Researcher: How does a small helical protein grip a surface crowded with carboxylates and loop backbone, groups that water already solvates well? That is the problem at this site on a tellurium resistance protein from Actinomycetes.

The target sequence is: MGIDLAKGGSVALAEATETLTHITVGLGWDPNRPGGEEFDLDASAIALQENDRAPSLSYFVYYNNLSSPRGEIVHRGDNLTGEGAGDDEQIDVRLDLLSSAITRIVFPVSIHNADYRHQSFGDVHGAYIRVVNTDTGDELVRYDLSSTAARDTSMLFGELHRDSGGWHFRALGEGGIAGLAQIARGYGLDV

The starting 64-residue minibinder is: SYEEFLRAIRQMNLEQLKRLFRILKGYRDRAKAEGDAEAQHHFAHLVHKTAIQIRRVIREEEAQ

Predicted structure:
Amino acid sequence: MGIDLAKGGSVALAEATETLTHITVGLGWDPNRPGGEEFDLDASAIALQENDRAPSLSYFVYYNNLSSPRGEIVHRGDNLTGEGAGDDEQIDVRLDLLSSAITRIVFPVSIHNADYRHQSFGDVHGAYIRVVNTDTGDELVRYDLSSTAARDTSMLFGELHRDSGGWHFRALGEGGIAGLAQIARGYGLDV
Amino acid sequence: SYEEFLRAIRQMNLEQLKRLFRILKGYRDRAKAEGDAEAQHHFAHLVHKTAIQIRRVIREEEAQ
Repeated sequence: MGIDLAKGGSVALAEATETLTHITVGLGWDPNRPGGEEFDLDASAIALQENDRAPSLSYFVYYNNLSSPRGEIVHRGDNLTGEGAGDDEQIDVRLDLLSSAITRIVFPVSIHNADYRHQSFGDVHGAYIRVVNTDTGDELVRYDLSSTAARDTSMLFGELHRDSGGWHFRALGEGGIAGLAQIARGYGLDV
Repeated sequence: SYEEFLRAIRQMNLEQLKRLFRILKGYRDRAKAEGDAEAQHHFAHLVHKTAIQIRRVIREEEAQ
């Protein structure tokens, strides 16, 4: 059932006749690096308004801010009862609770201490982002990252975006060397 | 050190990891209640990495 996307690909998450209200964004990677230390990735979500700015720090969801104000976006960092087998990190999105002002959600991932560890996304294998219908357990879409330039230490894995036709997922795979704080500042957050 | 922490949790079994996870959540929650943002951030990060390791161990045990 699920759709495999290439970088830059996009797909609607539901047909016009379907109701989709609750999804789980799953992320994973192969932690092993031949000849080196394991990869240490941190996944996050930033909700954005049409002007590409987050409404507040409360909508920067990551390990130190596990939930947006109304539970619209929840990082499952504390939840060991998670039933998303196979994912290293999971972020729940209640599409039905999102204010109409929120038109995008981006999913940045950074490598912790990348410079000290001499690590980059160029060496990361098995990295992916996928979207699951939380109510049915069906995988709707998956994007497997390919190798990138050796110096990229952060990456936008993908994004959710809505328009008049509903919510869509876009595979991004857009790398860089900005740290997570710099990425968040680019979306208007004072971090 | 953080690197020593990561190496340590890789050696732990599931029971040890779950005990550590509860302890670290307690430290994080206490730091938050005391308004110690630096300590809160520190322990929140350790909770996060312990959770990832727990999920990994569960997956490995289920694959056997």

Modeller: Its third helix supplies most of the interface, with help from the other two. Every structure and binding effect here, however plausible, is computed rather than measured.

Researcher: If we swap Ile52Val and Ile54Lys into helix 3, does the binder hold on any differently?

Modeller: Yes, it is predicted to lose hold, so the starting design remains the current lead. Binder Ile52 rests against target Asp88 and Glu89, while the shorter valine only grazes Asp88. Lysine at 54 gives up the contact with target Leu80. Lost packing at either position could be responsible.

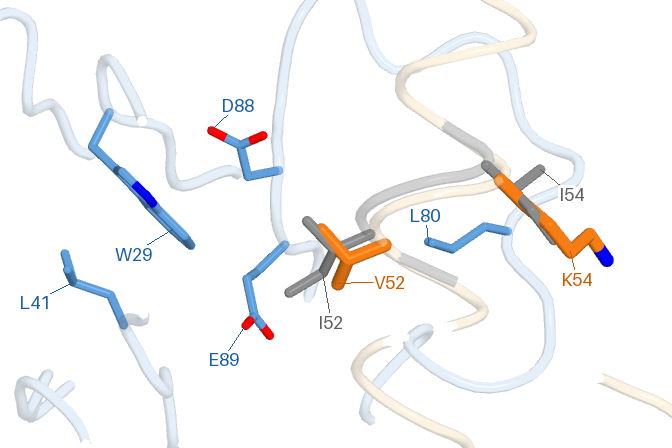
Ile52Val and Ile54Lys near target Leu80, Asp88 and Glu89, with old side chains gray, new ones orange and target residues blue. These views use one predicted model apiece and draw its polar contacts as dashes; a bond that most other predictions lack is treated as absent in the text.

Researcher: True or false: with His41Gln and Ala51Glu, the binder no longer matches the current lead.

Modeller: True, it is predicted to bind less well. Binder His41 hydrogen-bonds to target Tyr63 and touches Asn64; glutamine keeps only Asn64. Binder Glu51 fits more closely against target Gly77 and Leu80, but adds negative charge near an acidic loop. Either change may hurt.

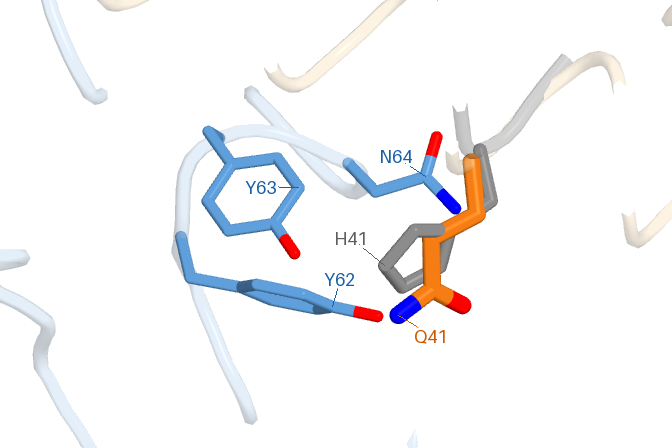
His41Gln beside target Tyr62, Tyr63 and Asn64.

Researcher: Would Val47Asp with Lys49His outcompete the current lead?

Modeller: No, it would be expected to lose. Binder Lys49 forms salt bridges with target Asp40 and Asp42 and bonds to the Leu41 backbone. Histidine touches Asp40 and hydrogen-bonds to Asp42, without either bridge. Binder Asp47 also sits near target Asp78, where repulsion is likely.

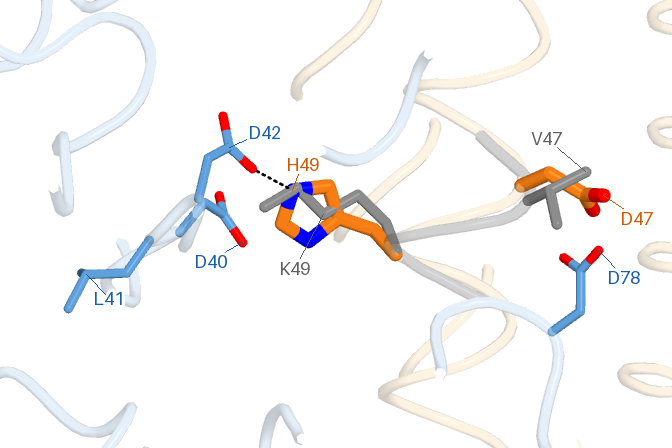
Lys49His and Val47Asp with target Asp40, Asp42 and Asp78.

Researcher: Can Glu3Leu with Arg10Ala, in helix 1, out-bind the current lead?

Modeller: No, the prediction is a tie, and neither mutation is kept. Leucine trades a salt bridge with target Arg117 for packing against Tyr116 and Arg117, and removes a like charge near Glu37. Alanine loses the bridge to target Glu38. Gains and losses may cancel.

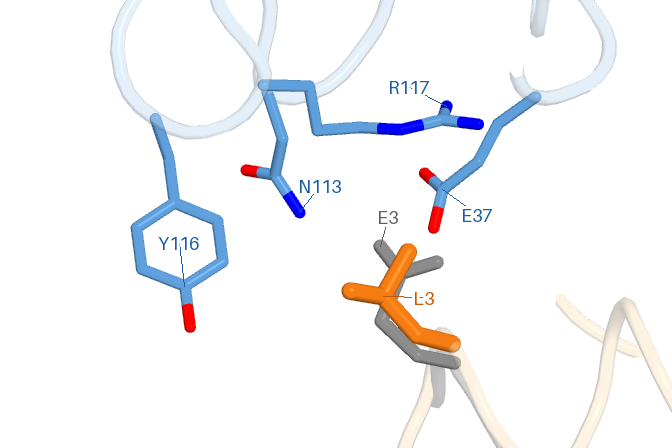
Glu3Leu among target Glu37, Tyr116 and Arg117.

Researcher: Characterise the effect of Ala44Leu with Val47Met.

Modeller: Very unfavourable: predicted binding suffers greatly. Binder Ala44 sits against target Asn64, and binder Val47 brushes target Asp78. The variant cannot be placed reliably, so its contacts are unknown, and crowding by the larger side chains is only a guess.

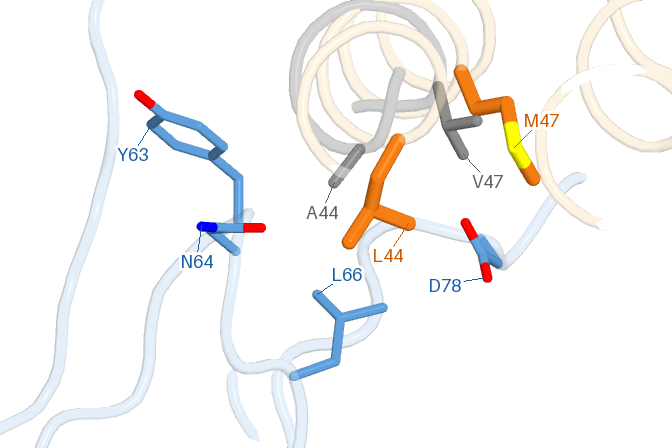
Ala44Leu and Val47Met near target Tyr63, Asn64 and Asp78.

Researcher: Do His45Leu and Ile52Gln change the binder's hold?

Modeller: Yes, it is predicted to hold on better, and this becomes the current lead. Leucine keeps histidine's packing against target Tyr63 and His112. Where isoleucine only made surface contact, glutamine hydrogen-bonds to target Glu89 and the Leu41 backbone. An amide can both donate and accept hydrogen bonds, which plausibly suits this polar spot, though either mutation could supply the gain.

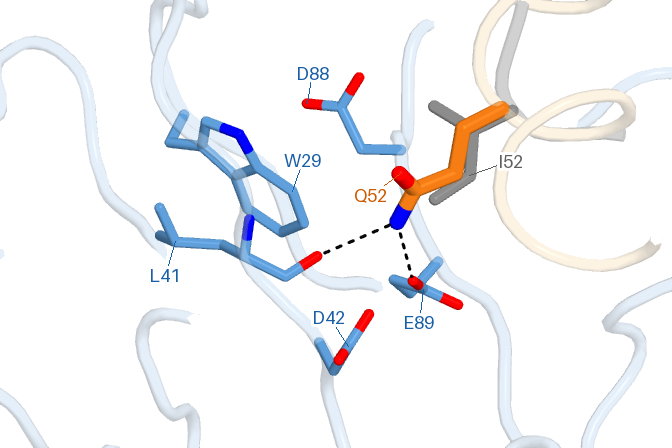
Ile52Gln with target Leu41, Asp88 and Glu89.

Researcher: True or false: adding Tyr2Phe and Leu45Val leaves the binder behind the current lead.

Modeller: True, modelled binding is far weaker. Phenylalanine lacks tyrosine's hydroxyl and loses the hydrogen bond to target Asp40, and binder Lys49 loses its bridge to that aspartate too. Valine still touches target Tyr63 and His112. That points toward the Asp40 network, without clearing valine.

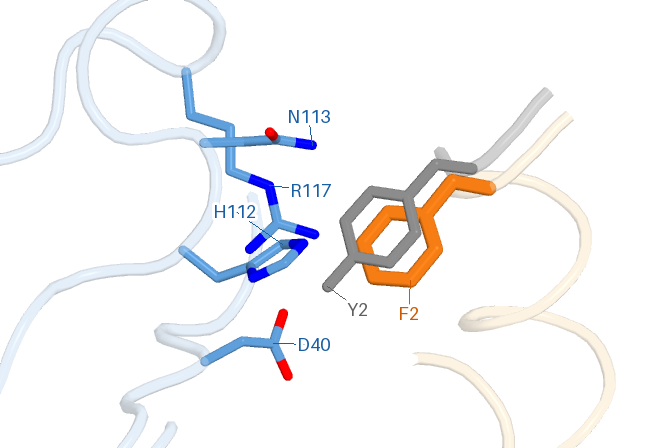
Tyr2Phe beside target Asp40 and His112.

Researcher: Would Tyr2Pro with Arg7Ile outcompete the current lead?

Modeller: No, it is predicted to lose. Binder Tyr2 engages target Asp40 and His112, and binder Arg7 pairs with target Glu37. Neither replacement keeps a stable contact. A new bridge from binder Arg10 to target Asp40 apparently cannot compensate.

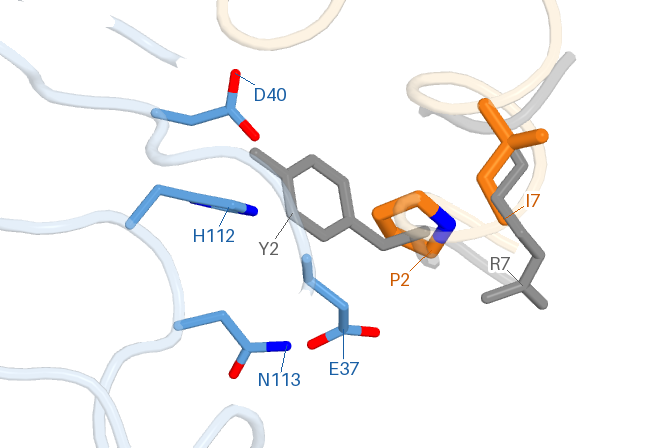
Tyr2Pro and Arg7Ile near target Glu37, Asp40 and His112.

Researcher: Can Glu3Leu with Gln53Arg out-bind the current lead?

Modeller: Yes, in the predictions it can, and both are carried forward. Leucine leans on target Arg117, giving up the salt bridge but removing the like charge near Glu37. Neither glutamine nor arginine at binder position 53 makes a lasting contact, so direct contacts explain little. Both mutations make the binder more positive, which may suit an acidic target.

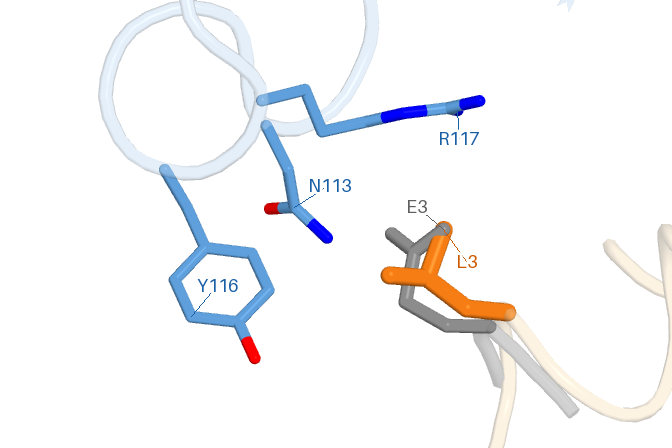
Glu3Leu beside target Asn113, Tyr116 and Arg117.

Researcher: Characterise the effect of His48Met with Glu62Arg.

Modeller: Neutral: computed binding is about the same, so the current lead stays. Binder His48 hydrogen-bonds to target Asp42 and Glu89; methionine instead lies against His75 and Gly77, retaining Tyr63. Binder Arg62 merely skims target Glu83 and Gly84. Packing may roughly replace the lost bonds.

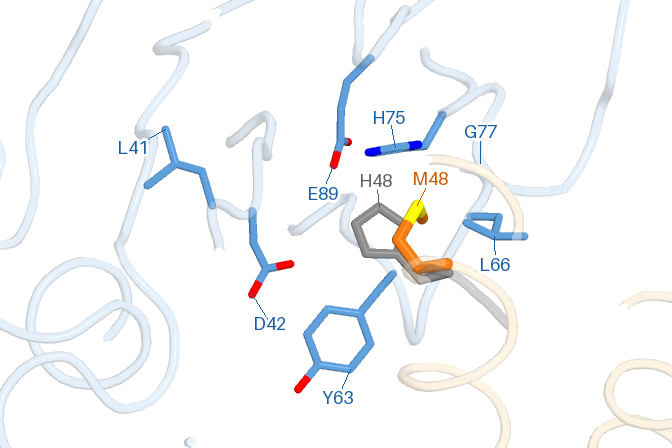
His48Met among target Asp42, Tyr63, His75, Gly77 and Glu89.

Researcher: If we swap in Arg56Glu and Glu62Asp, is the hold any different?

Modeller: Yes, the predicted hold is far weaker. Binder Arg56 bridges to target Asp88. Glutamate keeps the contact with target Pro31, but loses that bridge and approaches the like charge of Glu38. Binder position 62 stays out of contact, making the charge reversal the likelier cause.

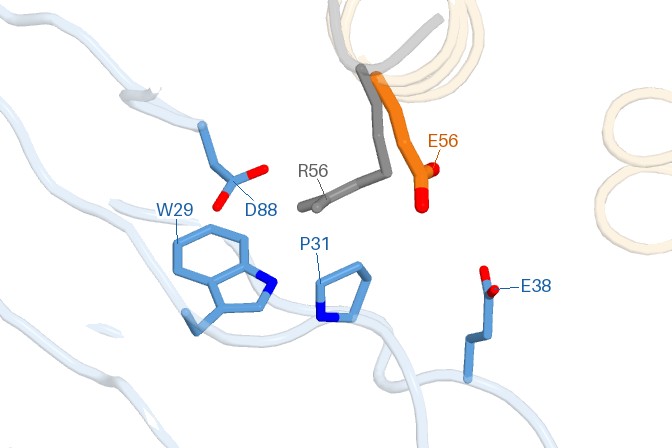
Arg56Glu with target Pro31, Glu38 and Asp88.

Researcher: True or false: with Tyr2Thr and Gln40Ser, the binder no longer equals the current lead.

Modeller: True, it is expected to bind less well. Threonine reaches target His112 but not Asp40, and binder Lys49 again loses its Asp40 bridge. Serine, shorter than glutamine, loses a hydrogen bond to target Asn64. Both positions may need the reach.

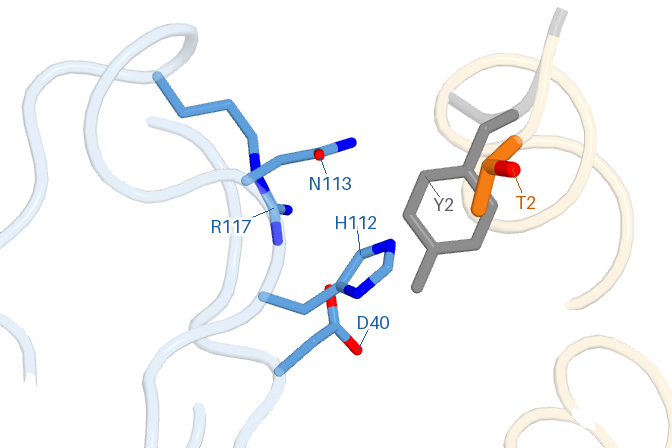
Tyr2Thr near target Asp40 and His112.

Researcher: Would Arg55Asp with Arg56Gly outcompete the current lead?

Modeller: No, it is predicted to lose by a wide margin. Binder Arg55 hydrogen-bonds to the backbone of target Arg76, Gly77 and Asp88. Aspartate cannot donate such bonds and only brushes target Leu80, while glycine abandons Pro31 and the Asp88 bridge. Losing both donors and positive charge probably explains the drop.

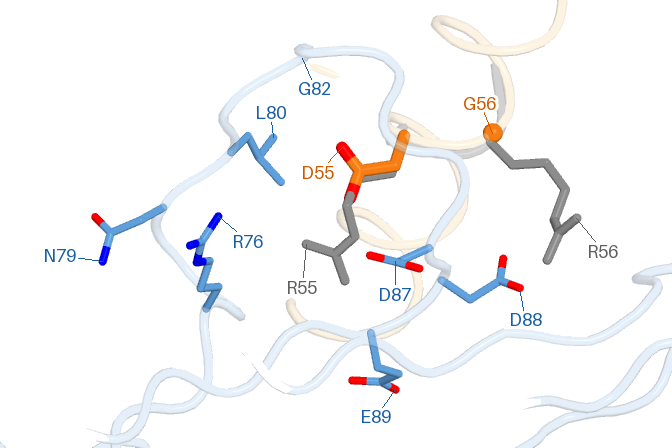
Arg55Asp and Arg56Gly with target Arg76, Leu80 and Asp88.

Researcher: Can Arg56Ile with Arg59Ser out-bind the current lead?

Modeller: No, its modelled binding falls far short. Both binder arginines pair with target Asp88, and the one at 59 also holds the Asp87 backbone. Isoleucine retains only target Pro31, and serine nothing stable. A new bridge from binder Arg53 to target Glu38 seems a poor substitute.

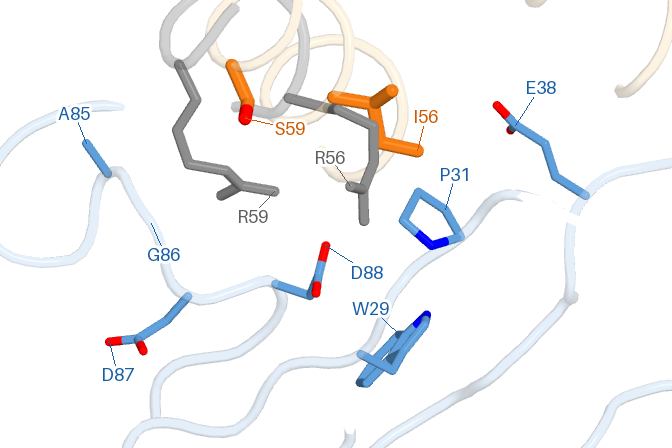
Arg56Ile and Arg59Ser near target Pro31, Asp87 and Asp88.

Researcher: Characterise the effect of Val47Thr with His48Met.

Modeller: Favourable: predicted binding improves, and this becomes the current lead. Methionine again exchanges hydrogen bonds for a seat against target Tyr63, His75 and Gly77. Binder Arg55 gains a bridge to target Glu89 while releasing the Arg76 backbone. Threonine, like valine, only grazes target Asp78, though its hydroxyl may suit those polar surroundings. Since His48Met only tied in the trial with Glu62Arg, its partner mutation seems to matter.

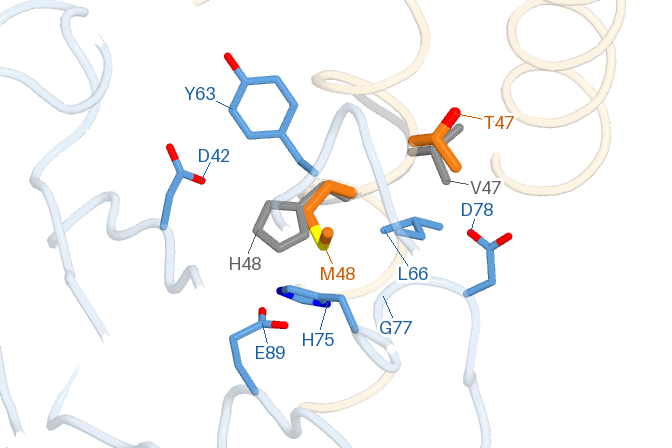
His48Met and Val47Thr among target Tyr63, His75, Gly77 and Asp78.

Researcher: With Leu3Glu and Arg55Lys, does the binder hold on differently?

Modeller: Yes, it is predicted to lose hold. Binder Arg55 now bonds to the backbone of target Gly77, Asn79 and Asp88, touches Leu80 and bridges to Glu89. Lysine manages only the Arg76 backbone, suggesting that arginine's broad guanidinium group matters beyond its charge. Binder Leu3 has no stable contact by now; glutamate regains target Tyr116 and Arg117, but its negative charge may share the blame.

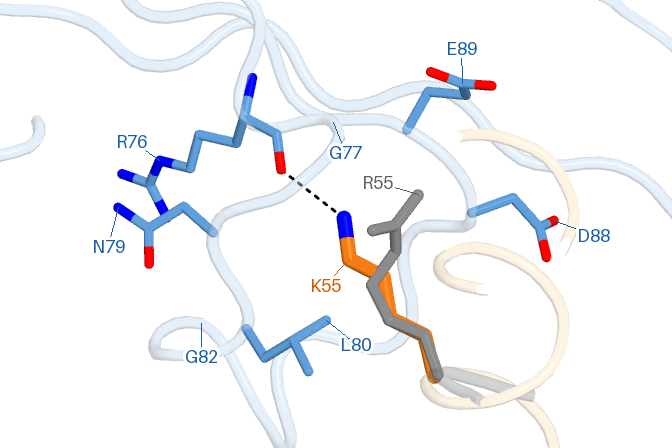
Arg55Lys with target Arg76, Gly77, Asn79, Asp88 and Glu89.

Researcher: True or false: Arg10Trp with Leu45Phe leaves the binder behind the current lead.

Modeller: True, computed binding is weaker. Tryptophan still touches target Glu38 but cannot form arginine's salt bridge. Phenylalanine meets target Tyr63 and His112 as leucine does. The lost bridge is the visible cost, though extra bulk at 45 could contribute.

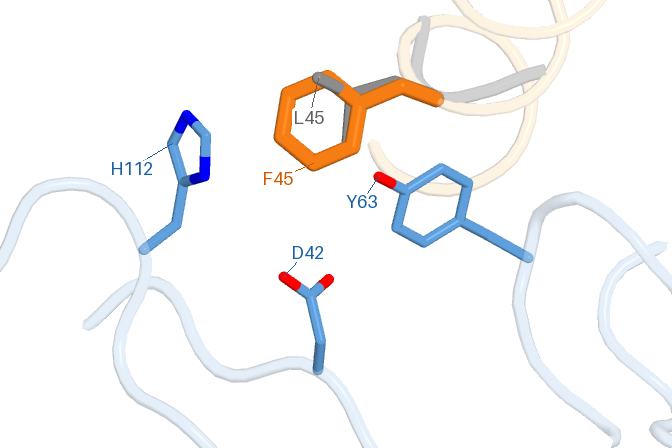
Leu45Phe beside target Asp42, Tyr63 and His112.

Researcher: Would Met48Leu with Lys49Asp outcompete the current lead?

Modeller: No, it would be expected to lose heavily. Aspartate forfeits lysine's bonds to target Asp40, Leu41 and Asp42, and is probably repelled by that acidic patch. Branched leucine contacts target Asp42 and Tyr63 but misses His75 and Gly77, which methionine reaches.

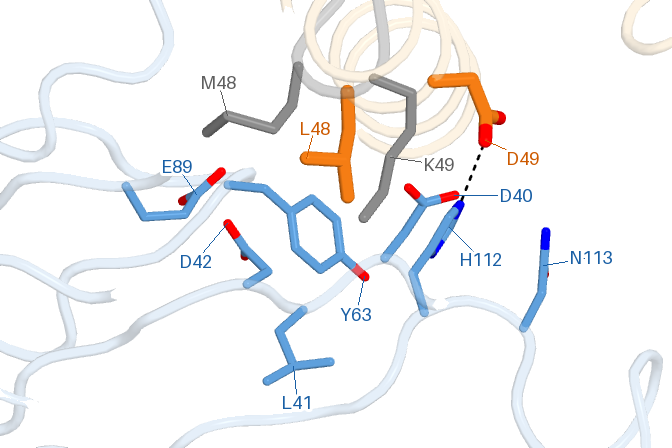
Met48Leu and Lys49Asp near target Asp40, Leu41, Asp42 and Tyr63.

Researcher: Which design comes out best overall?

Modeller: The one carrying Glu3Leu, His45Leu, Val47Thr, His48Met, Ile52Gln and Gln53Arg. It is predicted to bind far better than the start, with a confidently modelled interface.

Its sequence is: SYLEFLRAIRQMNLEQLKRLFRILKGYRDRAKAEGDAEAQHHFALLTMKTAQRIRRVIREEEAQ

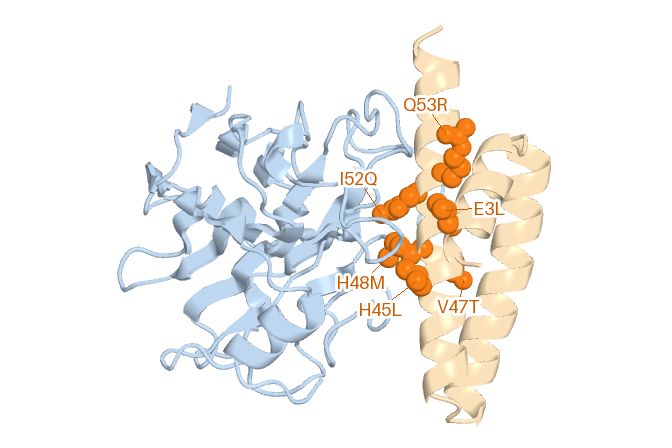
The final complex, with the target pale blue, the binder pale orange and side chains that differ from the start as orange spheres.

Researcher: What does this target want from a binder?

Modeller: The predictions favour positive charges and hydrogen-bond donors that reach its carboxylates and backbone. On binder helix 3, that means lysine at 49 for target Asp40 and Asp42, arginine at 55 for the loop backbone and Glu89, and arginines at 56 and 59 for Asp88. Glutamine at 52 links target Leu41 and Glu89. On helix 1, they favour tyrosine at 2 for target Asp40, with arginines at 7 and 10 facing Glu37 and Glu38.

Around target Tyr63 and Asn64, the favoured binder has histidine at 41, alanine at 44, leucine at 45, and methionine at 48 alongside threonine at 47. Because the mutations come in pairs, these individual preferences are inferences. The predictions argue against acidic residues at binder positions 47, 49, 51, 55 and 56, enlarging 44 and 47 together, and replacing Tyr2 or the arginines that hold target Asp88.